Nanobody variants against a DUF4286 domain-containing protein

The target is a DUF4286 domain-containing protein: MILYNITCNVEAAAEKNWLEWVDPQLQEWSKSENLKSTTLLQLKSNSPSDEVIYALQFHIADPDILQKFLTKEEPLIKEEINKKFGESVLHFSSQLQILKEYQ

The starting nanobody, numbered sequentially along the chain: QVQLQESGGGLVQPGGSLRLSCAASGFDLFSYVTSWVRQAPGKGLEVVSDIAPIFGATYYADSVRGRFTISRDNAKNTLYLQMNSLKPEDTAVYYCAKRGFSGGRLTIDYRGPGTQVTVSS

This is the structural model for those sequences.
């Protein structure tokens, strides 16, 4: 299982509009057959800041499906973020291999 | 009070190595883009490397890629730059910076006083 993570630095002034947009957008993206699940996270912080940190997490079954996601869907996801929030949201991508889950 | 304090600079021969450190206070390195930036004599600021919040995705300027490594220790709230295969062109004052984001670009919101690196035979 692969975790594809997009960390989003959101200007505080844009946060309300970001949340109103990203929630339904993630619901739409989660319908992809290439995704096991999607998760929206916010980094908890006690520090005052002009930025709020979010993570968009996409759970992908294997490397072959990841390649389809990176080719077909990920560019569109980033394009939509940039189109709607390119001046207010900075984003960074990370790919993580899930080695084991413990229960 | 955001504070950044660089250390570890010095004089080194070409091909040598140095490790820079930056002690940060007043903010958590984990939560912000932080950077090493440098200013060579008579030049403007050049961003050498960035490290992203949380998972620490990294960026390197082409001039240092493969030779320099940015890292951080979140428990010590300290940023590092490992510099290997140093060249005379790397001679500069090196600054640790907390980056902000405004108007669609990264800004430099805070930096320390800097540490001098001199690469000379």
């Amino acid at each position: 299982m692969i975790l594809y993570n997009i960390t989003c630095n959101v200007e505080a002034a844009a946060e309300k509009n970001w949340l109103e947009w990203v929630d339904p957008q993630l619901q739409e993206w989660s319908k992809s057959e290439n995704l096991k699940s999607t998760t929206l996270l916010q980094l908890k912080s006690n520090s005052p800041s002009d930025e709020v940190i979010y993570a968009l997490q996409f759970h992908i079954a294997d490397p072959d499906i990841l390649q389809k996601f990176l080719t077909k869907e990920e560019p569109l996801i980033k394009e939509e973020i940039n189109k709607k929030f390119g001046e207010s949201v900075l984003h960074f991508s990370s790919q993580l291999q899930i080695l084991k889950e413990y229960q | 009070q955001v504070q950044l304090q660089e250390s570890g600079g010095g004089l080194v021969q070409p091909g040598g190595s140095l490790r820079l450190s930056c002690a940060a206070s007043g903010f958590d390195l984990f939560s912000y883009v932080t950077s090493w930036v440098r200013q060579a004599p008579g030049k403007g600021l050049e961003v050498v490397s960035d490290i992203a919040p949380i998972f620490g995705a990294t960026y390197y300027a082409d001039s240092v890629r493969g030779r320099f490594t940015i890292s951080r220790d979140n428990a010590k709230n300290t940023l590092y730059l490992q510099m290997n295969s140093l060249k005379p062109e790397d001679t500069a004052v090196y600054y640790c910076a907390k980056r902000g984001f405004s108007g669609g670009r990264l800004t430099i919101d805070y930096r320390g006083p800097g540490t001098q690196v001199t690469v000379s035979s």

Every structure and binding outcome here is a computational prediction, and none comes from an experiment.

1. Is the variant with V to M at position 33 a stronger or weaker binder than the starting nanobody? It is predicted to be weaker. This CDR1 mutation replaces a short, branched side chain with a longer, flexible one. Neither version can be placed reliably on the target, so no contact explains the drop. The starting nanobody remains the template, meaning the best design so far, on which each trial is made.

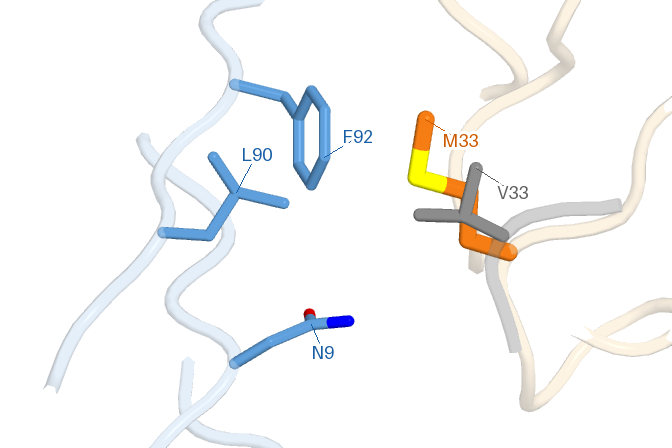
V to M at binder position 33, with the old side chain in gray, the new one in orange and target residues N9, L90 and F92 in blue. Throughout, dashed lines are the polar contacts of just the one model drawn; the text goes by what most predictions agree on, which may be fewer bonds.

2. What does S to R at position 102 do to target engagement? Probably little, as predicted binding is about the same. The template has no dependable pose for comparison, but in the variant this CDR3 arginine just grazes the target's E11 and D50. Their charges are opposite to its own, yet the contact may be too slight to help. The template keeps S102.

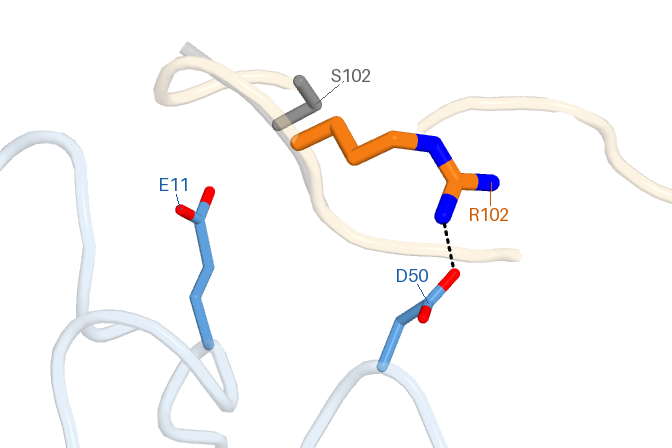
S to R at binder position 102, with target residues E11 and D50.

3. Suppose you are considering the variant with F to V at position 55: does it bind better or worse than the template? Worse, with a drop in predicted binding. This CDR2 position stays hydrophobic but gives up a broad aromatic ring. The lost surface may matter, although neither design has a pose firm enough to show it. F55 stays.

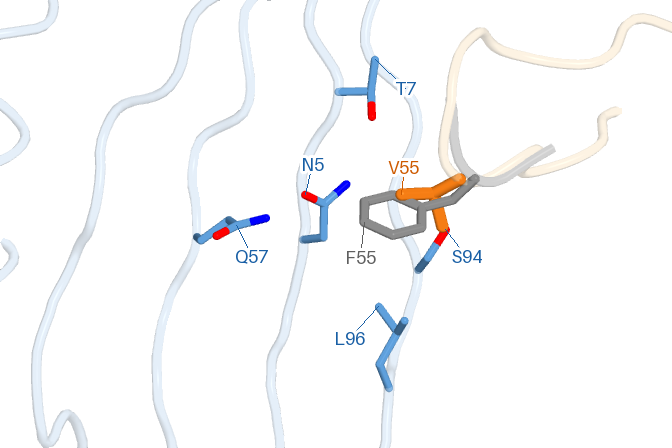
F to V at binder position 55, with target residues N5, T7, Q57, S94 and L96.

4. Is A to W at position 52 a gain, a loss or a wash? A predicted loss. A single methyl group in CDR2 gives way to the largest side chain available. Crowding is a reasonable guess, but the binder's placement is uncertain both before and after, and the mutation is dropped.

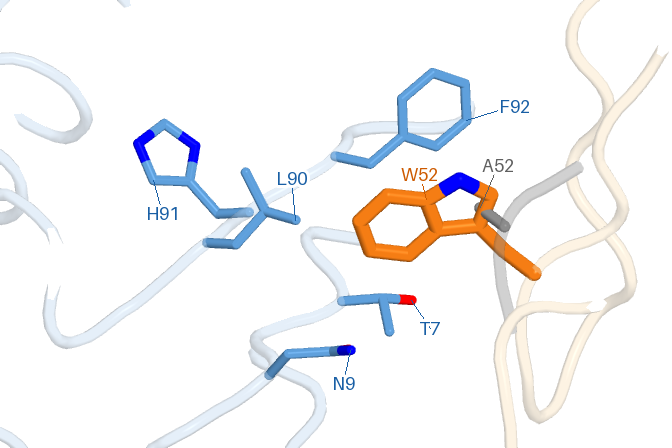
A to W at binder position 52, with target residues T7, N9, L90, H91 and F92.

5. Does A to I at position 52 reduce affinity for the target? Yes, computed affinity decreases. There are again no trustworthy contacts to compare. Isoleucine is much smaller than tryptophan, so the two results together suggest that even moderate bulk is unwelcome here. The template keeps A52.

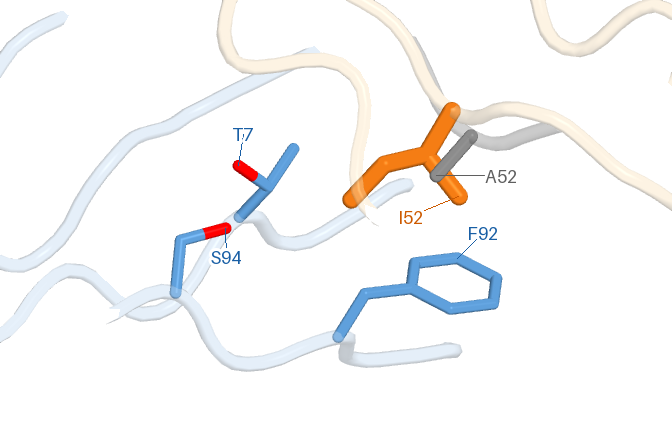
A to I at binder position 52, with target residues T7, F92 and S94.

6. After F to Q at position 55, does the nanobody bind more or less avidly? Less avidly, according to the prediction. Glutamine offers a polar amide in place of the nonpolar ring. With no settled pose the cause stays open, though this mutation shares the loss of the ring with the valine variant. It is not carried forward.

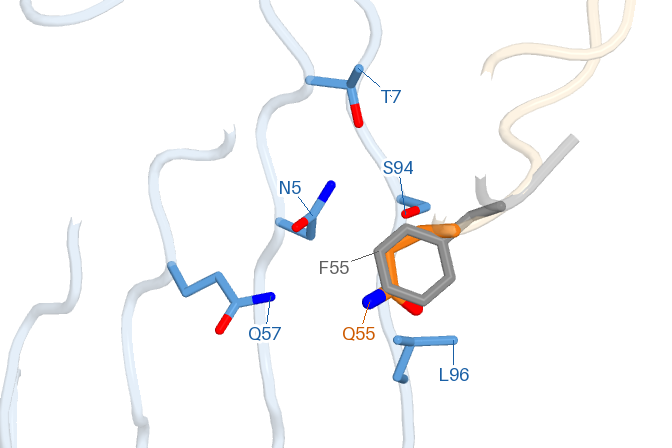
F to Q at binder position 55, with target residues N5, T7, Q57, S94 and L96.

7. Does G to L at position 104 make a stronger or weaker binder than the template? A weaker one, as modelled. Glycine can adopt backbone angles that other residues find costly, so leucine may distort this stretch of CDR3. The structures are too uncertain to confirm that, and G104 is retained.

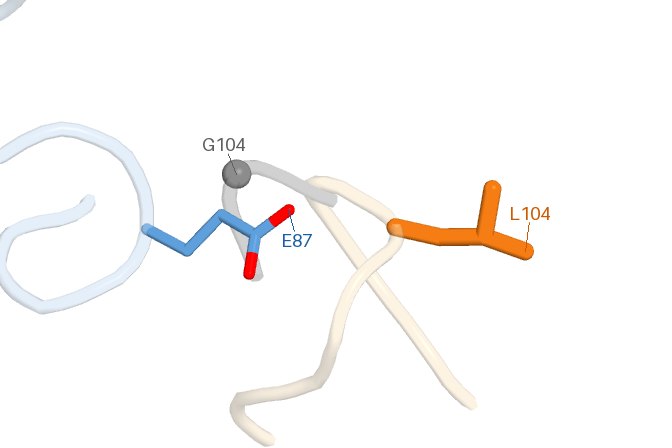
G to L at binder position 104, with the old binder laid onto the new pose and target residue E87 drawn.

8. What follows for target engagement from P to Y at position 53? Engagement is expected to weaken. The mutation removes proline's constraint on the CDR2 backbone and adds a large aromatic group. Either change could be responsible, and no reliable pose is available to separate them. P53 stays.

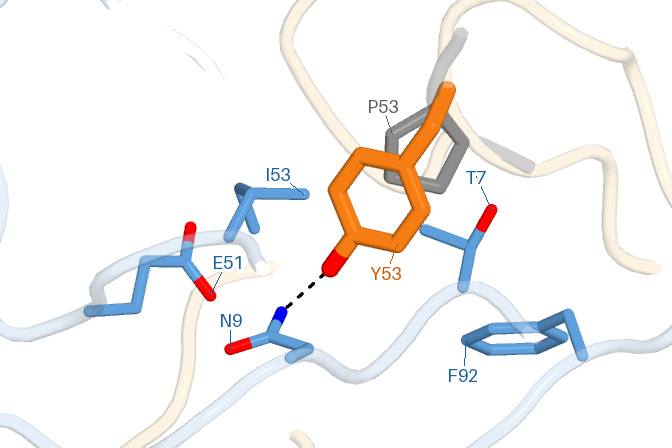
P to Y at binder position 53, with target residues T7, N9, E51, I53 and F92.

9. If you order the variant with R to N at position 99, should you expect better or worse binding? Neither, as it is predicted to be about the same. CDR3 loses a long, positively charged side chain and gains a short, neutral one, while the binding mode remains unresolved. The charge seems to matter little in this background, and the template is unchanged.

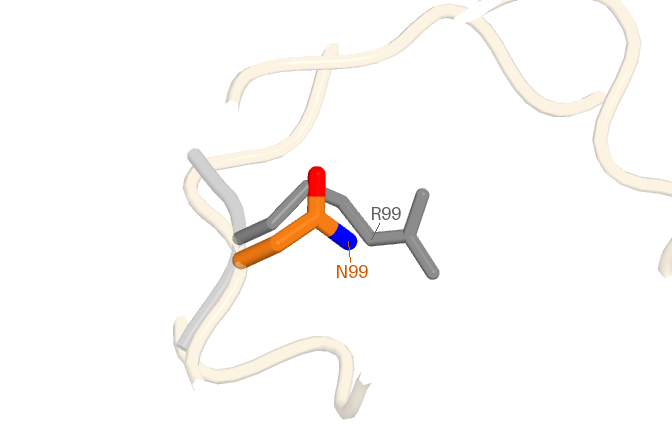
R to N at binder position 99, with no target residue close enough to be drawn.

10. Gain, loss or wash for F to K at position 55? A loss in computed binding. Lysine puts a flexible chain with a charged tip where the ring sits in the template. Contacts cannot be assigned with confidence, but a charged replacement now joins the polar and small hydrophobic ones in ranking below F55, which is kept.

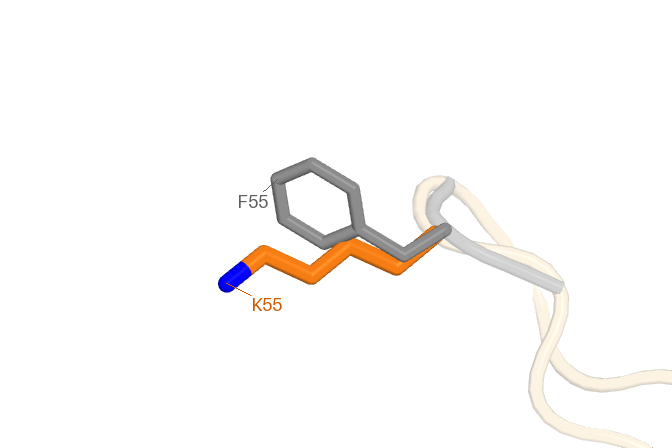
F to K at binder position 55, with the old binder laid onto the new pose and no target residue close enough to be drawn.

11. Does A to I at position 57 lower the nanobody's affinity? Yes, predicted affinity falls. A larger, branched side chain may be hard to accommodate in this part of CDR2, but neither design settles on the target well enough to reveal a clash. The template keeps A57.

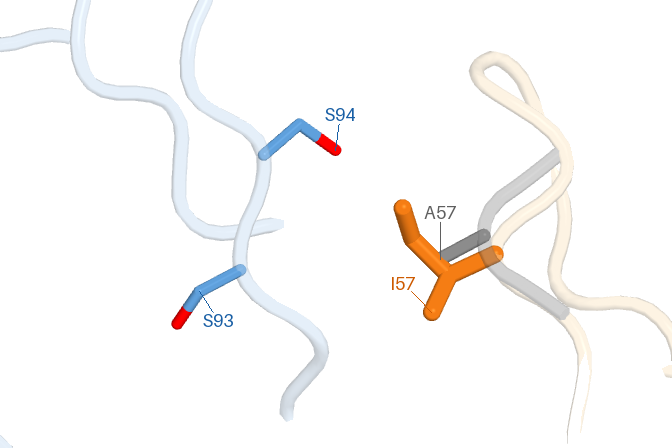
A to I at binder position 57, with target residues S93 and S94.

12. With A to L at position 52, is the target held more or less avidly? Less avidly, the modelling suggests, again without a dependable pose. Leucine branches farther from the backbone than isoleucine does, yet it too falls behind alanine. Size is the simplest explanation covering tryptophan, isoleucine and leucine, and A52 remains.

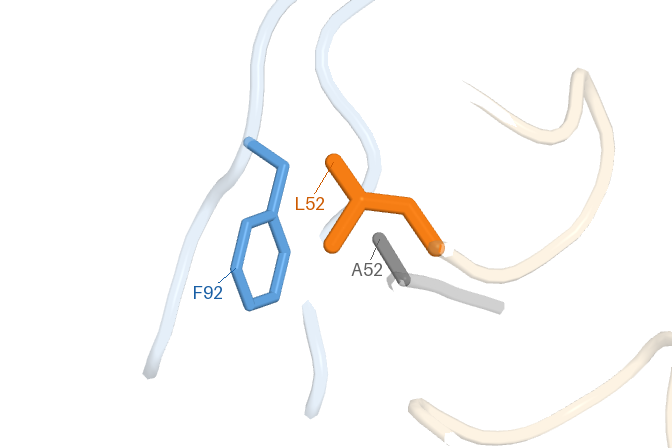
A to L at binder position 52, with target residue F92.

13. Is the variant with F to L at position 55 stronger or weaker than the template? Weaker, by prediction. Leucine preserves much of phenylalanine's hydrophobic character but lacks its flat face. The uncertain poses offer no explanation, though the results for valine, glutamine, lysine and leucine all fit a need for the ring's size or shape. F55 is retained.

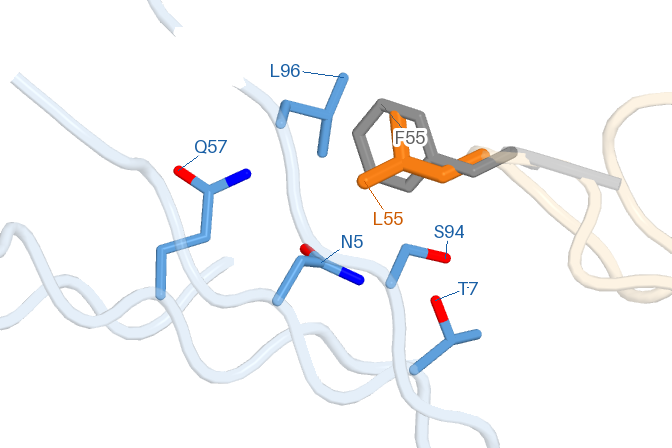
F to L at binder position 55, with target residues N5, T7, Q57, S94 and L96.

14. How does G to R at position 100 affect target engagement? Engagement is predicted to be far stronger. Whereas the glycine version has no reliable placement, the variant has a defined one, in which R100 of CDR3 lies against the target's D50 and forms a salt bridge with it. Pairing a long, positive side chain with this acidic loop residue plausibly anchors CDR3, and replacing glycine may also steady the backbone. This variant becomes the template.

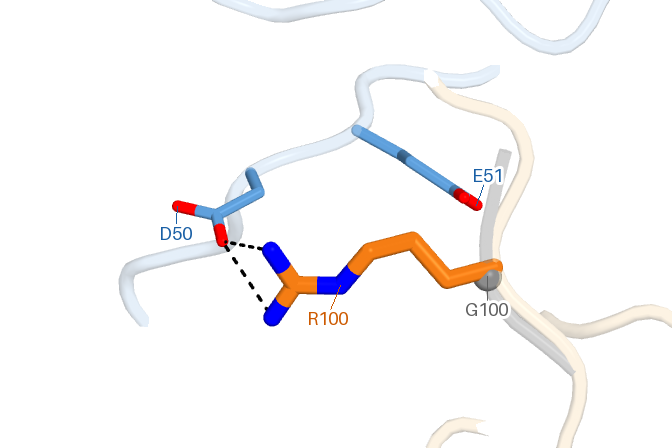
G to R at binder position 100, with target residues D50 and E51.

15. Would S to R at position 102 give better or worse binding on this template? Neither, since computed binding is about the same. The binder's S102 makes a hydrogen bond to the target's E11, whereas R102 only brushes target residues E11, D50 and E87. Loose attraction to these acidic groups may offset the lost bond, but, as in trial 2, the extra positive charge brings no clear benefit. S102 stays.

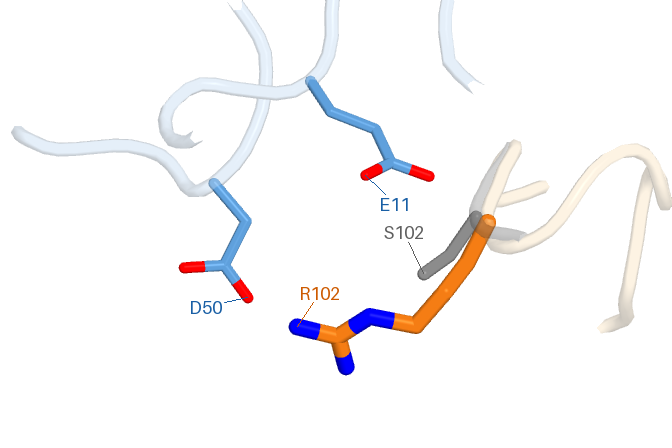
S to R at binder position 102, with target residues E11 and D50.

16. Does F to G at position 101 come out as a gain, a loss or a wash? A large predicted loss. In the template, F101 of CDR3 rests against the target's E87, S88, V89 and L90, where a loop runs into a strand, and makes a backbone hydrogen bond to the target's E51. With glycine, the binder can no longer be placed reliably. Losing the ring's broad contact is the likely cause, perhaps compounded by a floppier loop. The template keeps F101.

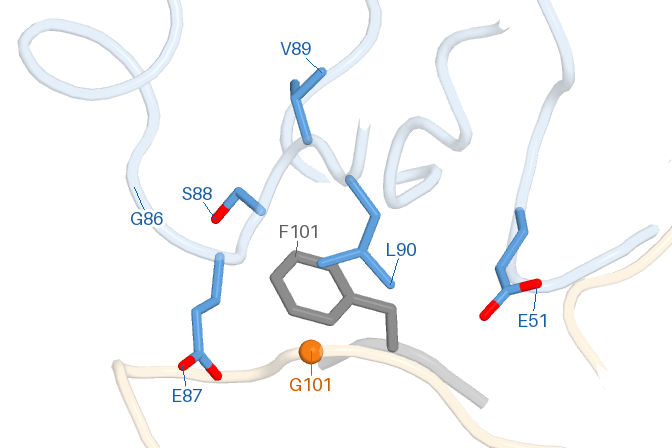
F to G at binder position 101, with target residues E51, G86, E87, S88, V89 and L90.

17. Does I to L at position 54 reduce affinity for the target? No, predicted affinity increases greatly. In CDR2, I54 contacts the target's L43 and I53, while L54 sits against the target's strand residue T7. Elsewhere, the binder's P53 gains contact with the target's I53, and the binder's G103 loses a backbone hydrogen bond to the target's E11. The two side chains are the same size and differ in where they branch, so the gain probably reflects a better fit of CDR2 against the strands. This variant becomes the template, carrying both L54 and R100.

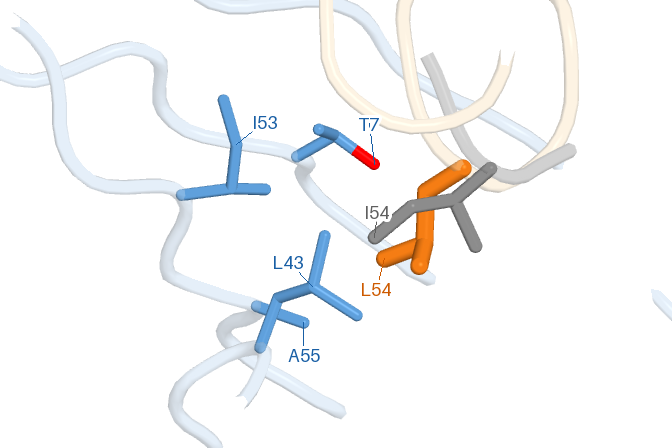
I to L at binder position 54, with target residues T7, L43, I53 and A55.

18. After R to Q at position 100, does the nanobody bind more or less avidly? Less avidly, as computed. The close contact and salt bridge between R100 and the target's D50 give way to glancing contacts with target residues D50 and E51. Glutamine is fairly long and polar but neutral, which suggests that arginine's charge and reach count for more than simply having a side chain here. R100 is kept.

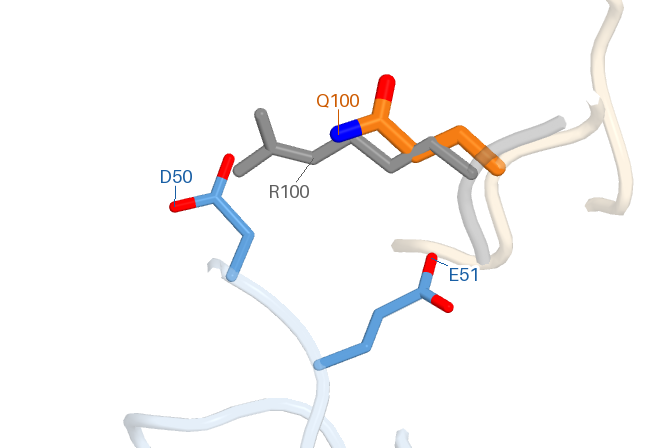
R to Q at binder position 100, with target residues D50 and E51.

19. Is the variant with A to I at position 52 a stronger or weaker binder than the current template? It is predicted to be far weaker. Both side chains touch the target's F92, but with isoleucine the neighboring binder residue P53 loses its own contact with that ring. The binder's Y59 now meets F92, its Y32 meets the target's E51, and its D109 comes close to the like-charged target residue D50. The added bulk appears to shift the binder into a less favorable seat, in keeping with the earlier mutations at this position. A52 stays.

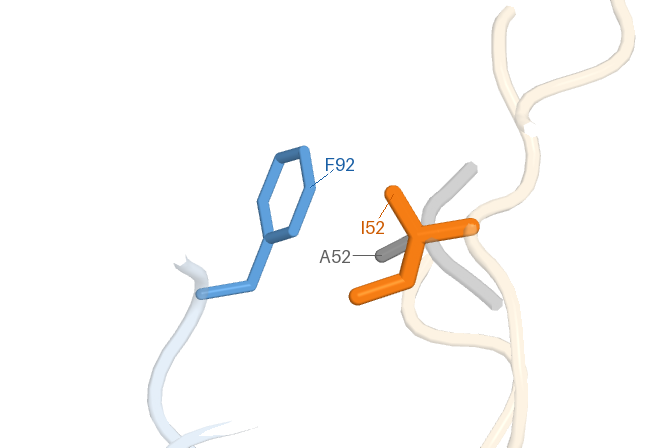
A to I at binder position 52, with target residue F92.

The best design overall is the template from trial 17, which combines G to R at position 100 with I to L at position 54. It is predicted to bind far better than the starting nanobody, and its modelled interface carries moderate confidence.

Its sequence is: QVQLQESGGGLVQPGGSLRLSCAASGFDLFSYVTSWVRQAPGKGLEVVSDIAPLFGATYYADSVRGRFTISRDNAKNTLYLQMNSLKPEDTAVYYCAKRRFSGGRLTIDYRGPGTQVTVSS

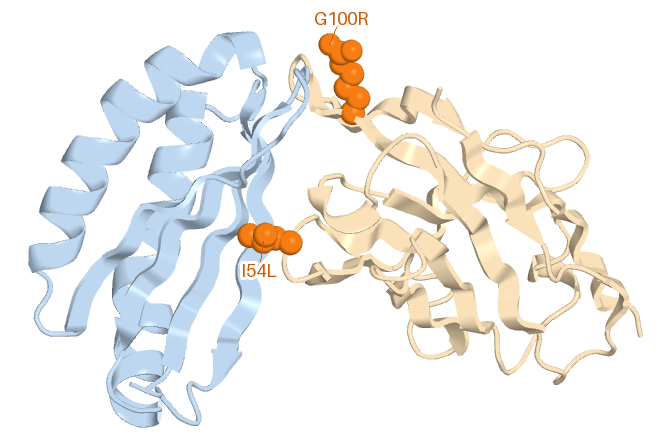
The whole final complex, with the target in pale blue, the binder in pale orange and the side chains that differ from the start, L54 and R100, as orange spheres.

Against this target, the predictions favor a CDR3 with a long, positive side chain at position 100 to pair with the target's D50, and an aromatic ring at position 101 to cover target residues E87 to L90. Small residues follow: S102 forms a hydrogen bond with the target's E11, and G103 and G104 bond through their backbones to the backbone of the target's E87. The binder's L106 adds hydrophobic contact with the target's L90.

On the target's strands, the predictions favor a closely fitted, nonpolar CDR2. A small A52 and the adjacent P53 share the target's F92, with P53 also touching the target's I53. Leucine is preferred to isoleucine at position 54, where it meets the target's T7, and the ring of F55 lies on the target's N5 and L96. In CDR1, F30 and V33 contact the target's L43 and F92 respectively, and Y32 forms a hydrogen bond with the target's S49. Binder positions 30, 32, 103 and 106 are never mutated, so their roles rest on the modelled structure alone.

The predictions argue against adding bulk at binder positions 33, 52, 57 or 104, exchanging P53 for tyrosine, removing the ring at 55 or 101, or neutralizing position 100. Arginine at 102 brings no clear gain despite the acidic target residues nearby, so positive charge seems to help where it can form a well-placed salt bridge.